The binder, an antibody Fv, covered a mixed surface on a phage minor head protein from Lysinibacillus: a largely hydrophobic loop region, neighbouring strands, and helices bearing acidic side chains. Every structure and binding outcome here was predicted, and none was measured.

Target sequence: MTFDRQQVAKEKLEKAQKANSEGVLMSFSVNTMLDERVRPECAKFEGSKASVEDAIIGVNHPPFYKDCRCFATYSIEGIQKK

Starting Fv: VH: QVQLVQSGAEVKKPGSSVKVSCKASGGTLSNSAISWVRQAPGQGLEWMGWINAILDTANYAQKFQGRVIITADESSNTAYMELNSLKSEDTAVYYCAKIGARPDSSDGRRPTPVIDIWGQGTMVTVSS VL: DIVLTQTPLSLPVSLGDQASISCRSSQSLLYSNGNNRLHWYLQKPGQSPKLLIYKASNRASGVPDRFSGSGSGTDFTLKISRVEAEDLGVYFCSQLSEEYGATFGAGTKLELK

A model of the two together, with the target as the first chain:
């Protein structure tokens, strides 16, 4: 069975962005595998945190390259009334 | 330091096509997206579209939808923009520009996408 | 769609003058994380644009501190405290988002009186 890491990341991000647009303010944090195989493209983002409104896969949100093992985790930052 | 080097100037006839290349050196396209922007003589900057190299997906400005094809080849570290059905009003300098992440100056941990590196530009002249 | 309106379109100055350029956005560029996604570029004659200010107020590497950006939401300003000859050229404000792509203002030409 083959699945696409890029497609999985895209779907997760889209869910978080949808929640954000509905007033559940969401951020993402980048997590690397913390081993010797982590490339500089991922390592420089370890522990970075940004709004899902800022997310662009490949730029500041994993995956950063083909076969990237880094992943994002999502957090609720607050609830926006209205 | 990443640099973007574009292919040379071109003179084209109306109705033909042009394909401009944009090669990254001193780094990789893997953590970036490539935008294409043109500038007619004496005019401002006009966004044409962009490609996300990781997702291999392109988005185009509505004005260019159907006439422009933006692609990337990760193995050659090169992006391409092809504009079809050229008209005289397509005479312009065509830039590729890299979208990278910038840290917030206050904390350095909130990298925000911004166009930060531009190619040298490629003059495309369309005349009969 | 986002429209960026710059004023003035032409700004004649003498060297040493203070200069101020305005950019107004048709939609707020203030995101929920407090970031204003408004950027400034300088295009010197015969050159490619170069990033000057990002996120409204952050100077890019190598940009002198005589350049400052300010503003929030829909109204933004770029100021040059003392214009030098190397500051002449066209200034563009810009926004970047996945939803709208990149948008540029029409530009402000800073030129000698």
């Amino acid at each position: 069975m083959t699945f696409d890491r890029q497609q999985v990341a895209k779907e997760k991000l889209e869910k978080a962005q949808k929640a954000n647009s509905e007033g559940v303010l969401m951020s993402f944090s980048v997590n690397t595998m913390l081993d010797e195989r982590v490339r500089p493209e991922c390592a420089k983002f370890e522990g970075s945190k940004a709004s899902v409104e800022d997310a662009i896969i490949g730029v500041n949100h994993p995956p950063f390259y083909k076969d990237c093992r880094c992943f994002a985790t999502y957090s609720i930052e607050g609830i926006q009334k209205k | 330091q990443v640099q973007l080097v574009q292919s040379g100037a071109e003179v084209k006839k109306p109705g033909s096509s042009v394909k401009v290349s944009c090669k990254a050196s001193g780094g990789t396209l893997s953590n970036s997206a490539i935008s294409w922007v043109r500038q007619a003589p004496g005019q401002g900057l006009e966004w044409m579209g962009w490609i996300n190299a990781i997702l291999d997906t392109a988005n185009y400005a509505q004005k260019f939808q159907g006439r422009v094809i933006i692609t990337a080849d990760e193995s050659s570290n090169t992006a391409y923009m092809e504009l079809n059905s050229l008209k005289s009003e397509d005479t312009a300098v065509y830039y590729c520009a890299k979208i990278g992440a910038r840290p917030d100056s206050s904390d350095g941990r909130r990298p925000t996408p911004v166009i930060d590196i531009w190619g040298q530009g490629t003059m495309v002249t369309v005349s009969s | 769609d986002i429209v960026l309106t710059q004023t003035p379109l032409s700004l004649p100055v003498s060297l040493g003058d203070q200069a101020s350029i305005s950019c107004r956005s048709s939609q707020s560029l203030l995101y929920s994380n407090g970031n204003n996604r408004l950027h400034w570029y300088l295009q010197k004659p015969g050159q490619s644009p170069k990033l000057l200010i990002y996120k409204a107020s952050n100077r890019a590497s190598g940009v002198p501190d005589r350049f400052s950006g300010s503003g929030s939401g829909t109204d933004f300003t770029l100021k040059i405290s003392r214009v030098e000859a190397e500051d002449l050229g066209v200034y563009f404000c810009s926004q970047l988002s996945e939803e709208y792509g990149a948008t540029f203002g029409a530009g402000t030409k800073l030129e000698l009186k």

Numbering is sequential along each chain. H: and L: mark the binder's heavy and light chains, and unprefixed residues belong to the target. At the start, the heavy chain lay across Glu41, Phe45 and the loop residues from Ile56 to Tyr65, while CDR-L1 faced Leu25, Glu53 and Asp54. Each mutant was made from the incumbent, the best design so far, and compared with it.

## Mutant 1

H:Thr28 to Pro, L:Tyr31 to Trp and L:Ser32 to Arg left predicted affinity about level, and were not kept. H:Pro28 still lay against Glu41, and L:Trp31 against Glu53. L:Arg32 traded the serine's hydrogen bond with Glu53 for bonds to Gln80 and the Asn20 backbone, apparently without net benefit.

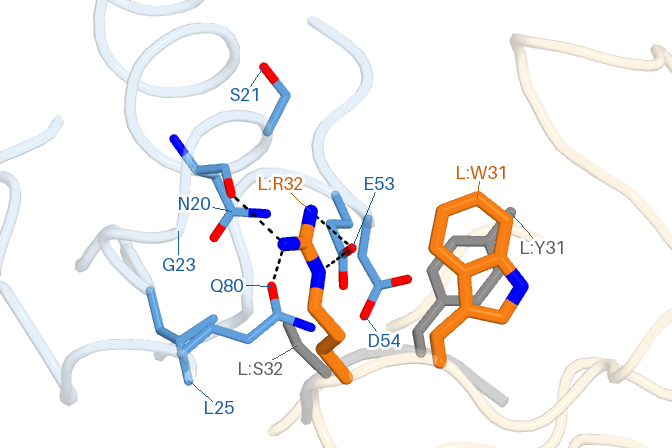
L:Ser32 to Arg and L:Tyr31 to Trp near Asn20, Leu25, Glu53 and Gln80, with old side chains gray, new ones orange and target residues blue. Throughout, dashed lines are the polar contacts of just the one model drawn; the text counts only contacts that most of the models share.

## Mutant 2

With H:Ser30 to Asn, H:Pro111 to Ser and L:Ser32 to Asn, the mutant scored alongside the incumbent, which stayed. H:Asn30 hydrogen-bonded to Glu41, and L:Asn32 to Asn20, Ser51 and the Met26 backbone. In CDR-H3, however, H:Ser111 only grazed Phase-facing surface where proline had packed against Phe45, so gains and losses may have cancelled.

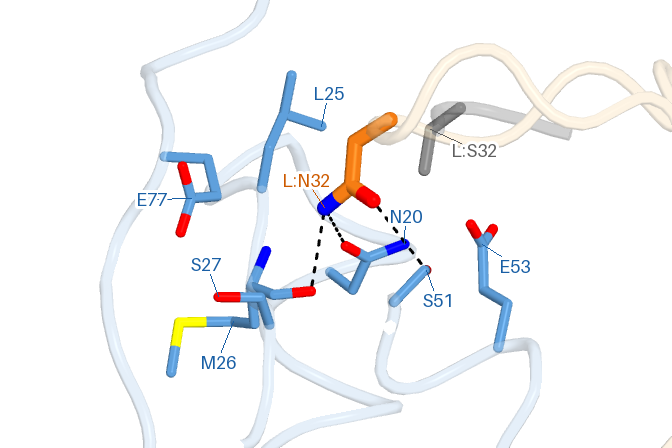
L:Ser32 to Asn beside Asn20, Leu25, Met26 and Ser51.

## Mutant 3

H:Pro113 to Leu, alone, scored far below the incumbent. This CDR-H3 proline had nestled among Asp54, Ile56, Val59 and Asn60, and the mutant could not be placed reliably. Leucine is also nonpolar, so shape or backbone geometry probably mattered more than hydrophobicity.

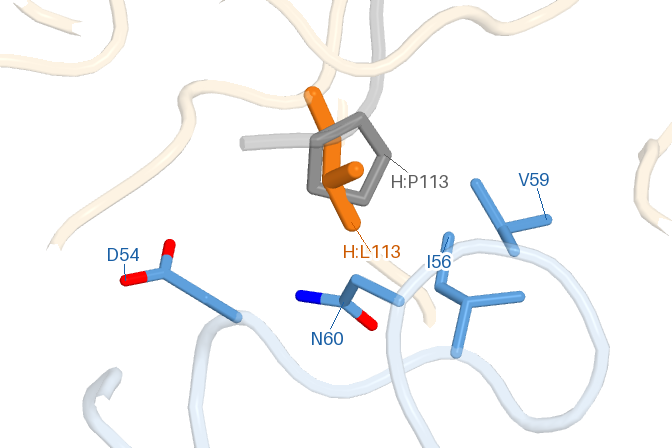
H:Pro113 to Leu with Asp54, Ile56, Val59 and Asn60.

## Mutant 4

H:Ser30 to Gln, H:Ile54 to Asp and L:Tyr31 to Phe made no real difference to predicted affinity, and were dropped. H:Gln30 lay against Glu41 in place of Tyr65, and L:Phe31 against Glu53 and Asp54. In CDR-H2, H:Asp54 gave up the isoleucine's packing on Ile57, Gly58 and Phe64, but kept Tyr65 and bonded backbone to backbone with Lys66. H:Leu55 picked up Pro63 and Phe64, perhaps compensating.

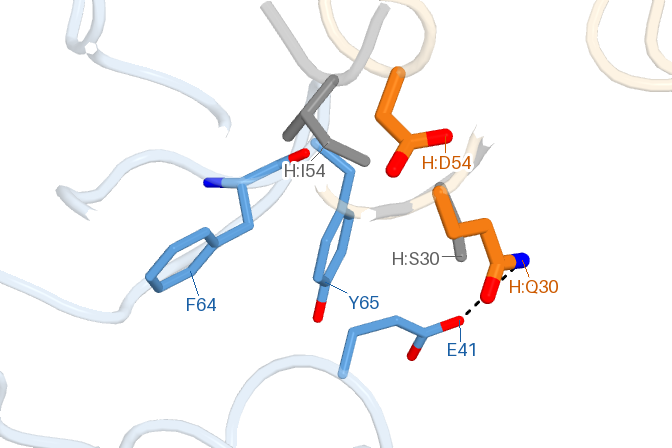
H:Ile54 to Asp and H:Ser30 to Gln near Glu41, Phe64 and Tyr65, with the old binder laid onto the new pose.

## Mutant 5

After H:Arg110 to Ile, binding was about as likely by the model, and arginine was retained. It had only brushed Lys49, whereas isoleucine settled against Phe28, Phe45, Asn60 and the strand from Ser48 to Ala50. Neighbouring H:Pro111 lost Ser48, but the contacts do not explain why so much new packing brought no gain.

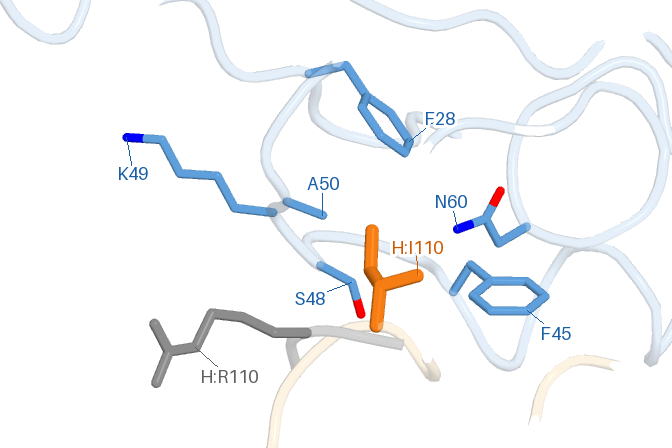
H:Arg110 to Ile among Phe28, Phe45, Ser48, Lys49, Ala50 and Asn60.

## Mutant 6

Predicted affinity was far lower with H:Asn31 to Leu, H:Asn52 to Trp and H:Thr112 to Lys. No dependable pose emerged. H:Asn31 had rested on Glu41, H:Thr112 had skimmed Asp54, and H:Asn52 had hydrogen-bonded to the Ile57 backbone. A bulky tryptophan could disrupt that close approach, though no mutation was tested separately.

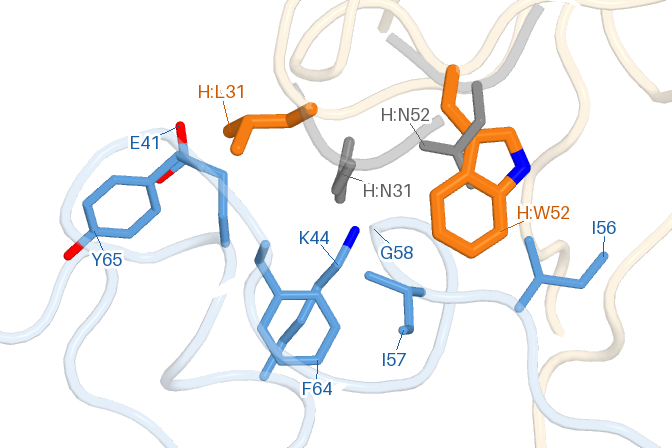
H:Asn31 to Leu and H:Asn52 to Trp near Glu41, Ile57 and Gly58, with the mutant laid onto the earlier pose.

## Mutant 7

The single mutation H:Leu55 to Lys was less likely to bind, by the model. Leucine had packed against Gln6 and Ile57, and the mutant's placement was uncertain. A positive charge probably suited this partly nonpolar contact poorly.

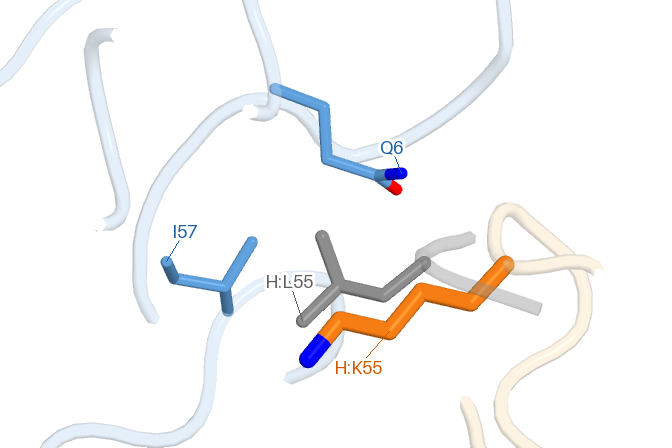
H:Leu55 to Lys beside Gln6 and Ile57.

## Mutant 8

Together, H:Asn31 to Gly, H:Ile54 to Val and H:Ala101 to Pro scored below the incumbent. The old residues had met Glu41, the target loop and Phe45, respectively, and the new ones had no trustworthy pose. Glycine loosens a backbone and proline restricts it, so either might have reshaped a CDR, but the cause remained unresolved.

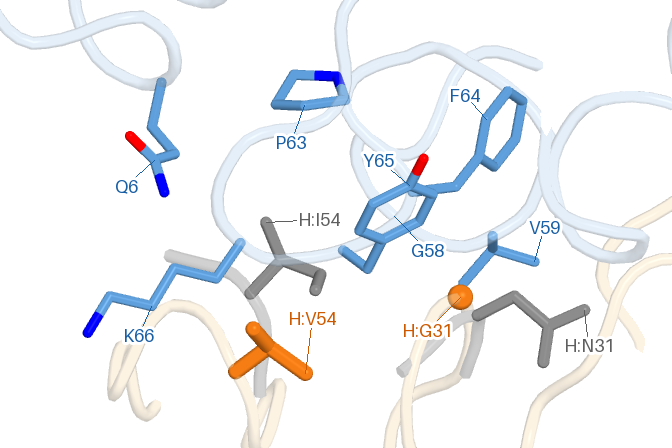
H:Ile54 to Val and H:Asn31 to Gly near Gly58, Phe64 and Tyr65, with the mutant laid onto the earlier pose.

## Mutant 9

H:Ile54 to Thr, H:Ile99 to Ser and L:Tyr31 to His lowered predicted affinity. The model settled on no convincing complex. Polar groups replaced hydrocarbon at the target loop, where H:Ile54 had packed and H:Ile99 had grazed Val59, while histidine replaced the ring against Glu53. Since mutant 4 tolerated aspartate at H:54, polarity there seemed an insufficient explanation.

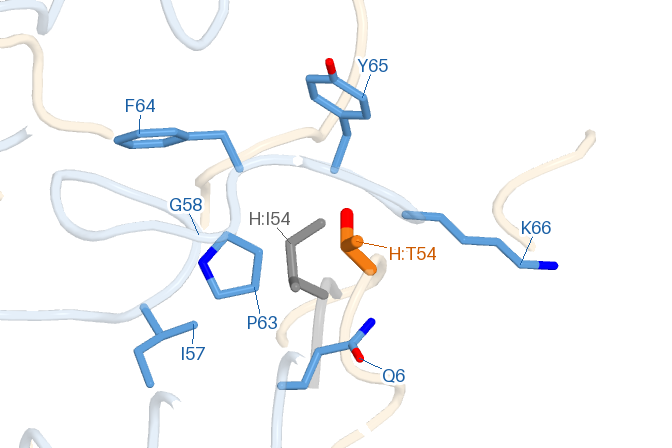
H:Ile54 to Thr near Ile57, Gly58, Phe64 and Tyr65, with the mutant laid onto the earlier pose.

## Mutant 10

The combination of H:Asn31 to Val, H:Pro113 to Arg and L:Tyr31 to Lys scored about even, leaving the incumbent in place. H:Val31 made no consistent contact, L:Lys31 lay against Glu53, and H:Arg113 kept only Ile56 among the proline's partners. Proline was thus replaceable in this setting, although the contacts do not reveal why arginine was tolerated when leucine was not.

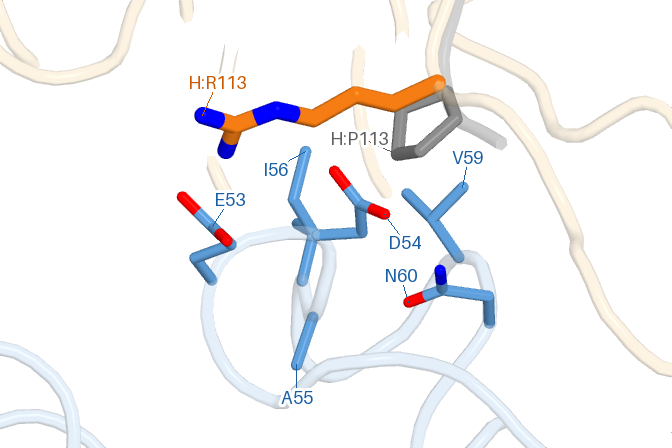
H:Pro113 to Arg with Asp54, Ile56, Val59 and Asn60.

## Mutant 11

Binding was less likely, by the model, after H:Ala33 to Arg, H:Ile54 to Val and H:Leu55 to Phe. No reliable pose was found. H:Ala33 had sat just at the edge of Val59, and the other two had packed on Ile57. A long, charged arginine beside Val59 was a plausible but unisolated cause.

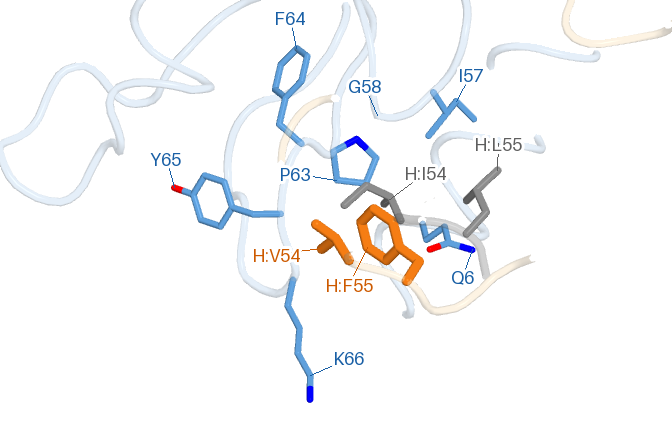
H:Ile54 to Val and H:Leu55 to Phe near Gln6, Ile57 and Tyr65.

## Mutant 12

H:Leu55 to Tyr, L:Tyr31 to Thr and L:Ser32 to Leu left predicted affinity essentially unchanged, and were not adopted. H:Tyr55 kept Gln6 but lost Ile57, suggesting that an aromatic ring was tolerable there. L:Thr31 still met Glu53, while L:Leu32 packed on Asn20 and Leu25 and bonded to Glu53 through its backbone.

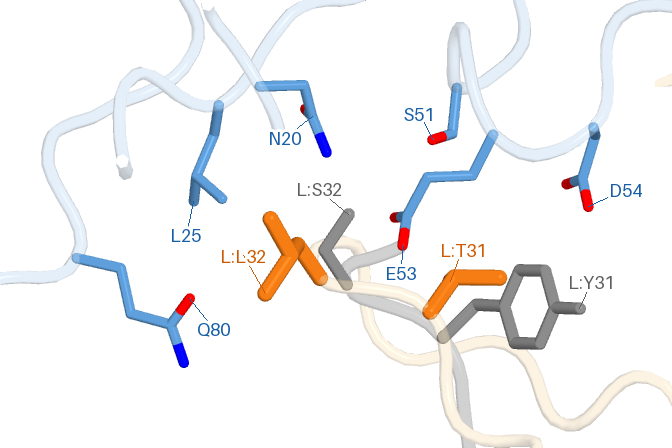
L:Ser32 to Leu and L:Tyr31 to Thr near Asn20, Leu25 and Glu53.

## Mutant 13

L:Tyr31 to Asn, alone, scored above the incumbent and replaced it. Tyrosine had simply leaned on Glu53, whereas asparagine also touched Ser51 and hydrogen-bonded to Asp54. A short amide probably suited this acidic patch by placing a donor at the right distance. The gain came despite L:Arg37 losing its salt bridge to Asp54.

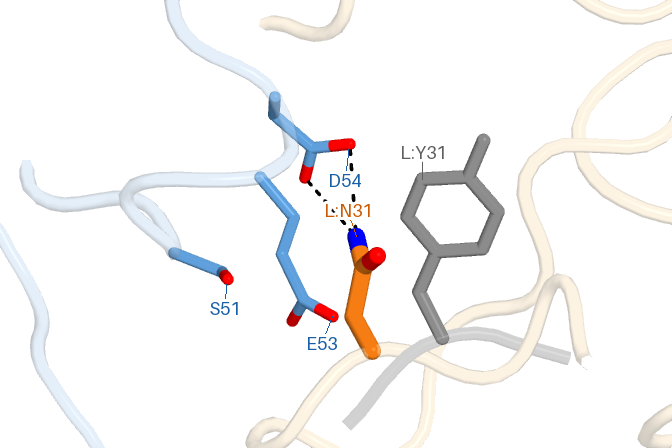
L:Tyr31 to Asn beside Ser51, Glu53 and Asp54.

## Mutant 14

Predicted affinity was higher with H:Ser32 to Gly, H:Ile54 to Val and H:Pro111 to Met, and all were carried forward. In the incumbent, H:Ser32 had only skimmed Gly58 and Val59, and H:Ile54 had packed on Tyr65 alone. H:Gly32 now bonded backbone to backbone with Gly58, and H:Val54 met Ile57, Gly58, Pro63 and Tyr65.

H:Met111 kept Phe45 and Asn60 and added a main-chain bond with Lys49, which proline, lacking an amide hydrogen, could not donate. Nearby, H:Asp56 gained a salt bridge to Lys66. Smaller side chains may have let the loops fit more closely, but H:Val54 had also appeared in mutants 8 and 11, so the credit belonged to the combination.

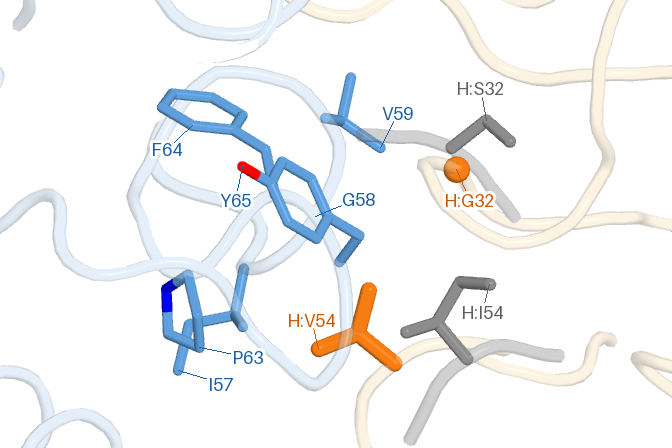
H:Ile54 to Val and H:Ser32 to Gly near Ile57, Gly58, Pro63 and Tyr65, with the old binder laid onto the new pose.

## Mutant 15

H:Ala33 to Val, L:Asn35 to Thr and L:Glu98 to Ala were together more likely to bind, by the model, and became the incumbent. H:Val33 packed against Val59, which alanine had hardly reached. L:Thr35 lost the asparagine's hydrogen bond to Asp54, and L:Ala98 removed a charge that had been only loosely near Gln17 and Ala55. The added nonpolar packing may have helped, though it was not isolated.

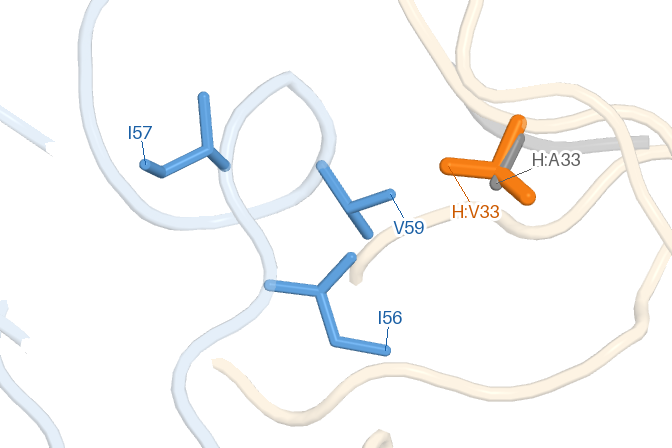
H:Ala33 to Val beside Ile56, Ile57 and Val59.

## The best design and what the target favored

The best design combined the mutations of mutants 13, 14 and 15. Its predicted affinity was far higher than at the start, and its interface was modelled with confidence.

Final Fv: VH: QVQLVQSGAEVKKPGSSVKVSCKASGGTLSNGVISWVRQAPGQGLEWMGWINAVLDTANYAQKFQGRVIITADESSNTAYMELNSLKSEDTAVYYCAKIGARPDSSDGRRMTPVIDIWGQGTMVTVSS VL: DIVLTQTPLSLPVSLGDQASISCRSSQSLLNSNGTNRLHWYLQKPGQSPKLLIYKASNRASGVPDRFSGSGSGTDFTLKISRVEAEDLGVYFCSQLSAEYGATFGAGTKLELK

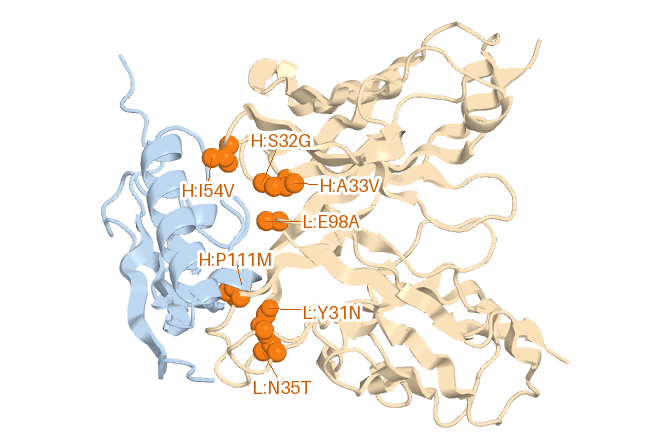
The whole final complex, with the target pale blue, the binder pale orange and side chains that differ from the start as orange spheres.

The predictions favored compact nonpolar side chains against the target loop: H:Val33, H:Ile99 and H:Ala101 on Val59, H:Val54 on Pro63 and Tyr65, H:Leu55 on Ile57, and H:Pro113 on Ile56. H:Met111 covered Phe45. Hydrogen bonds from H:Asn52 to the Ile57 backbone and from CDR-H3 to the Lys49 backbone accompanied this packing.

At Glu53 and Asp54, the model favored short polar residues, with L:Asn31 the only individually demonstrated gain and L:Ser32 beside it. Opposite charges completed the site, H:Asp56 pairing with Lys66 and L:Lys55 with Asp54.

The clearest things to avoid, by these predictions, were leucine at H:113 and lysine at H:55. Tryptophan at H:52 and arginine at H:33 were suspect only as parts of combinations. Extra contacts alone, as with H:Ile110, did not ensure higher predicted affinity.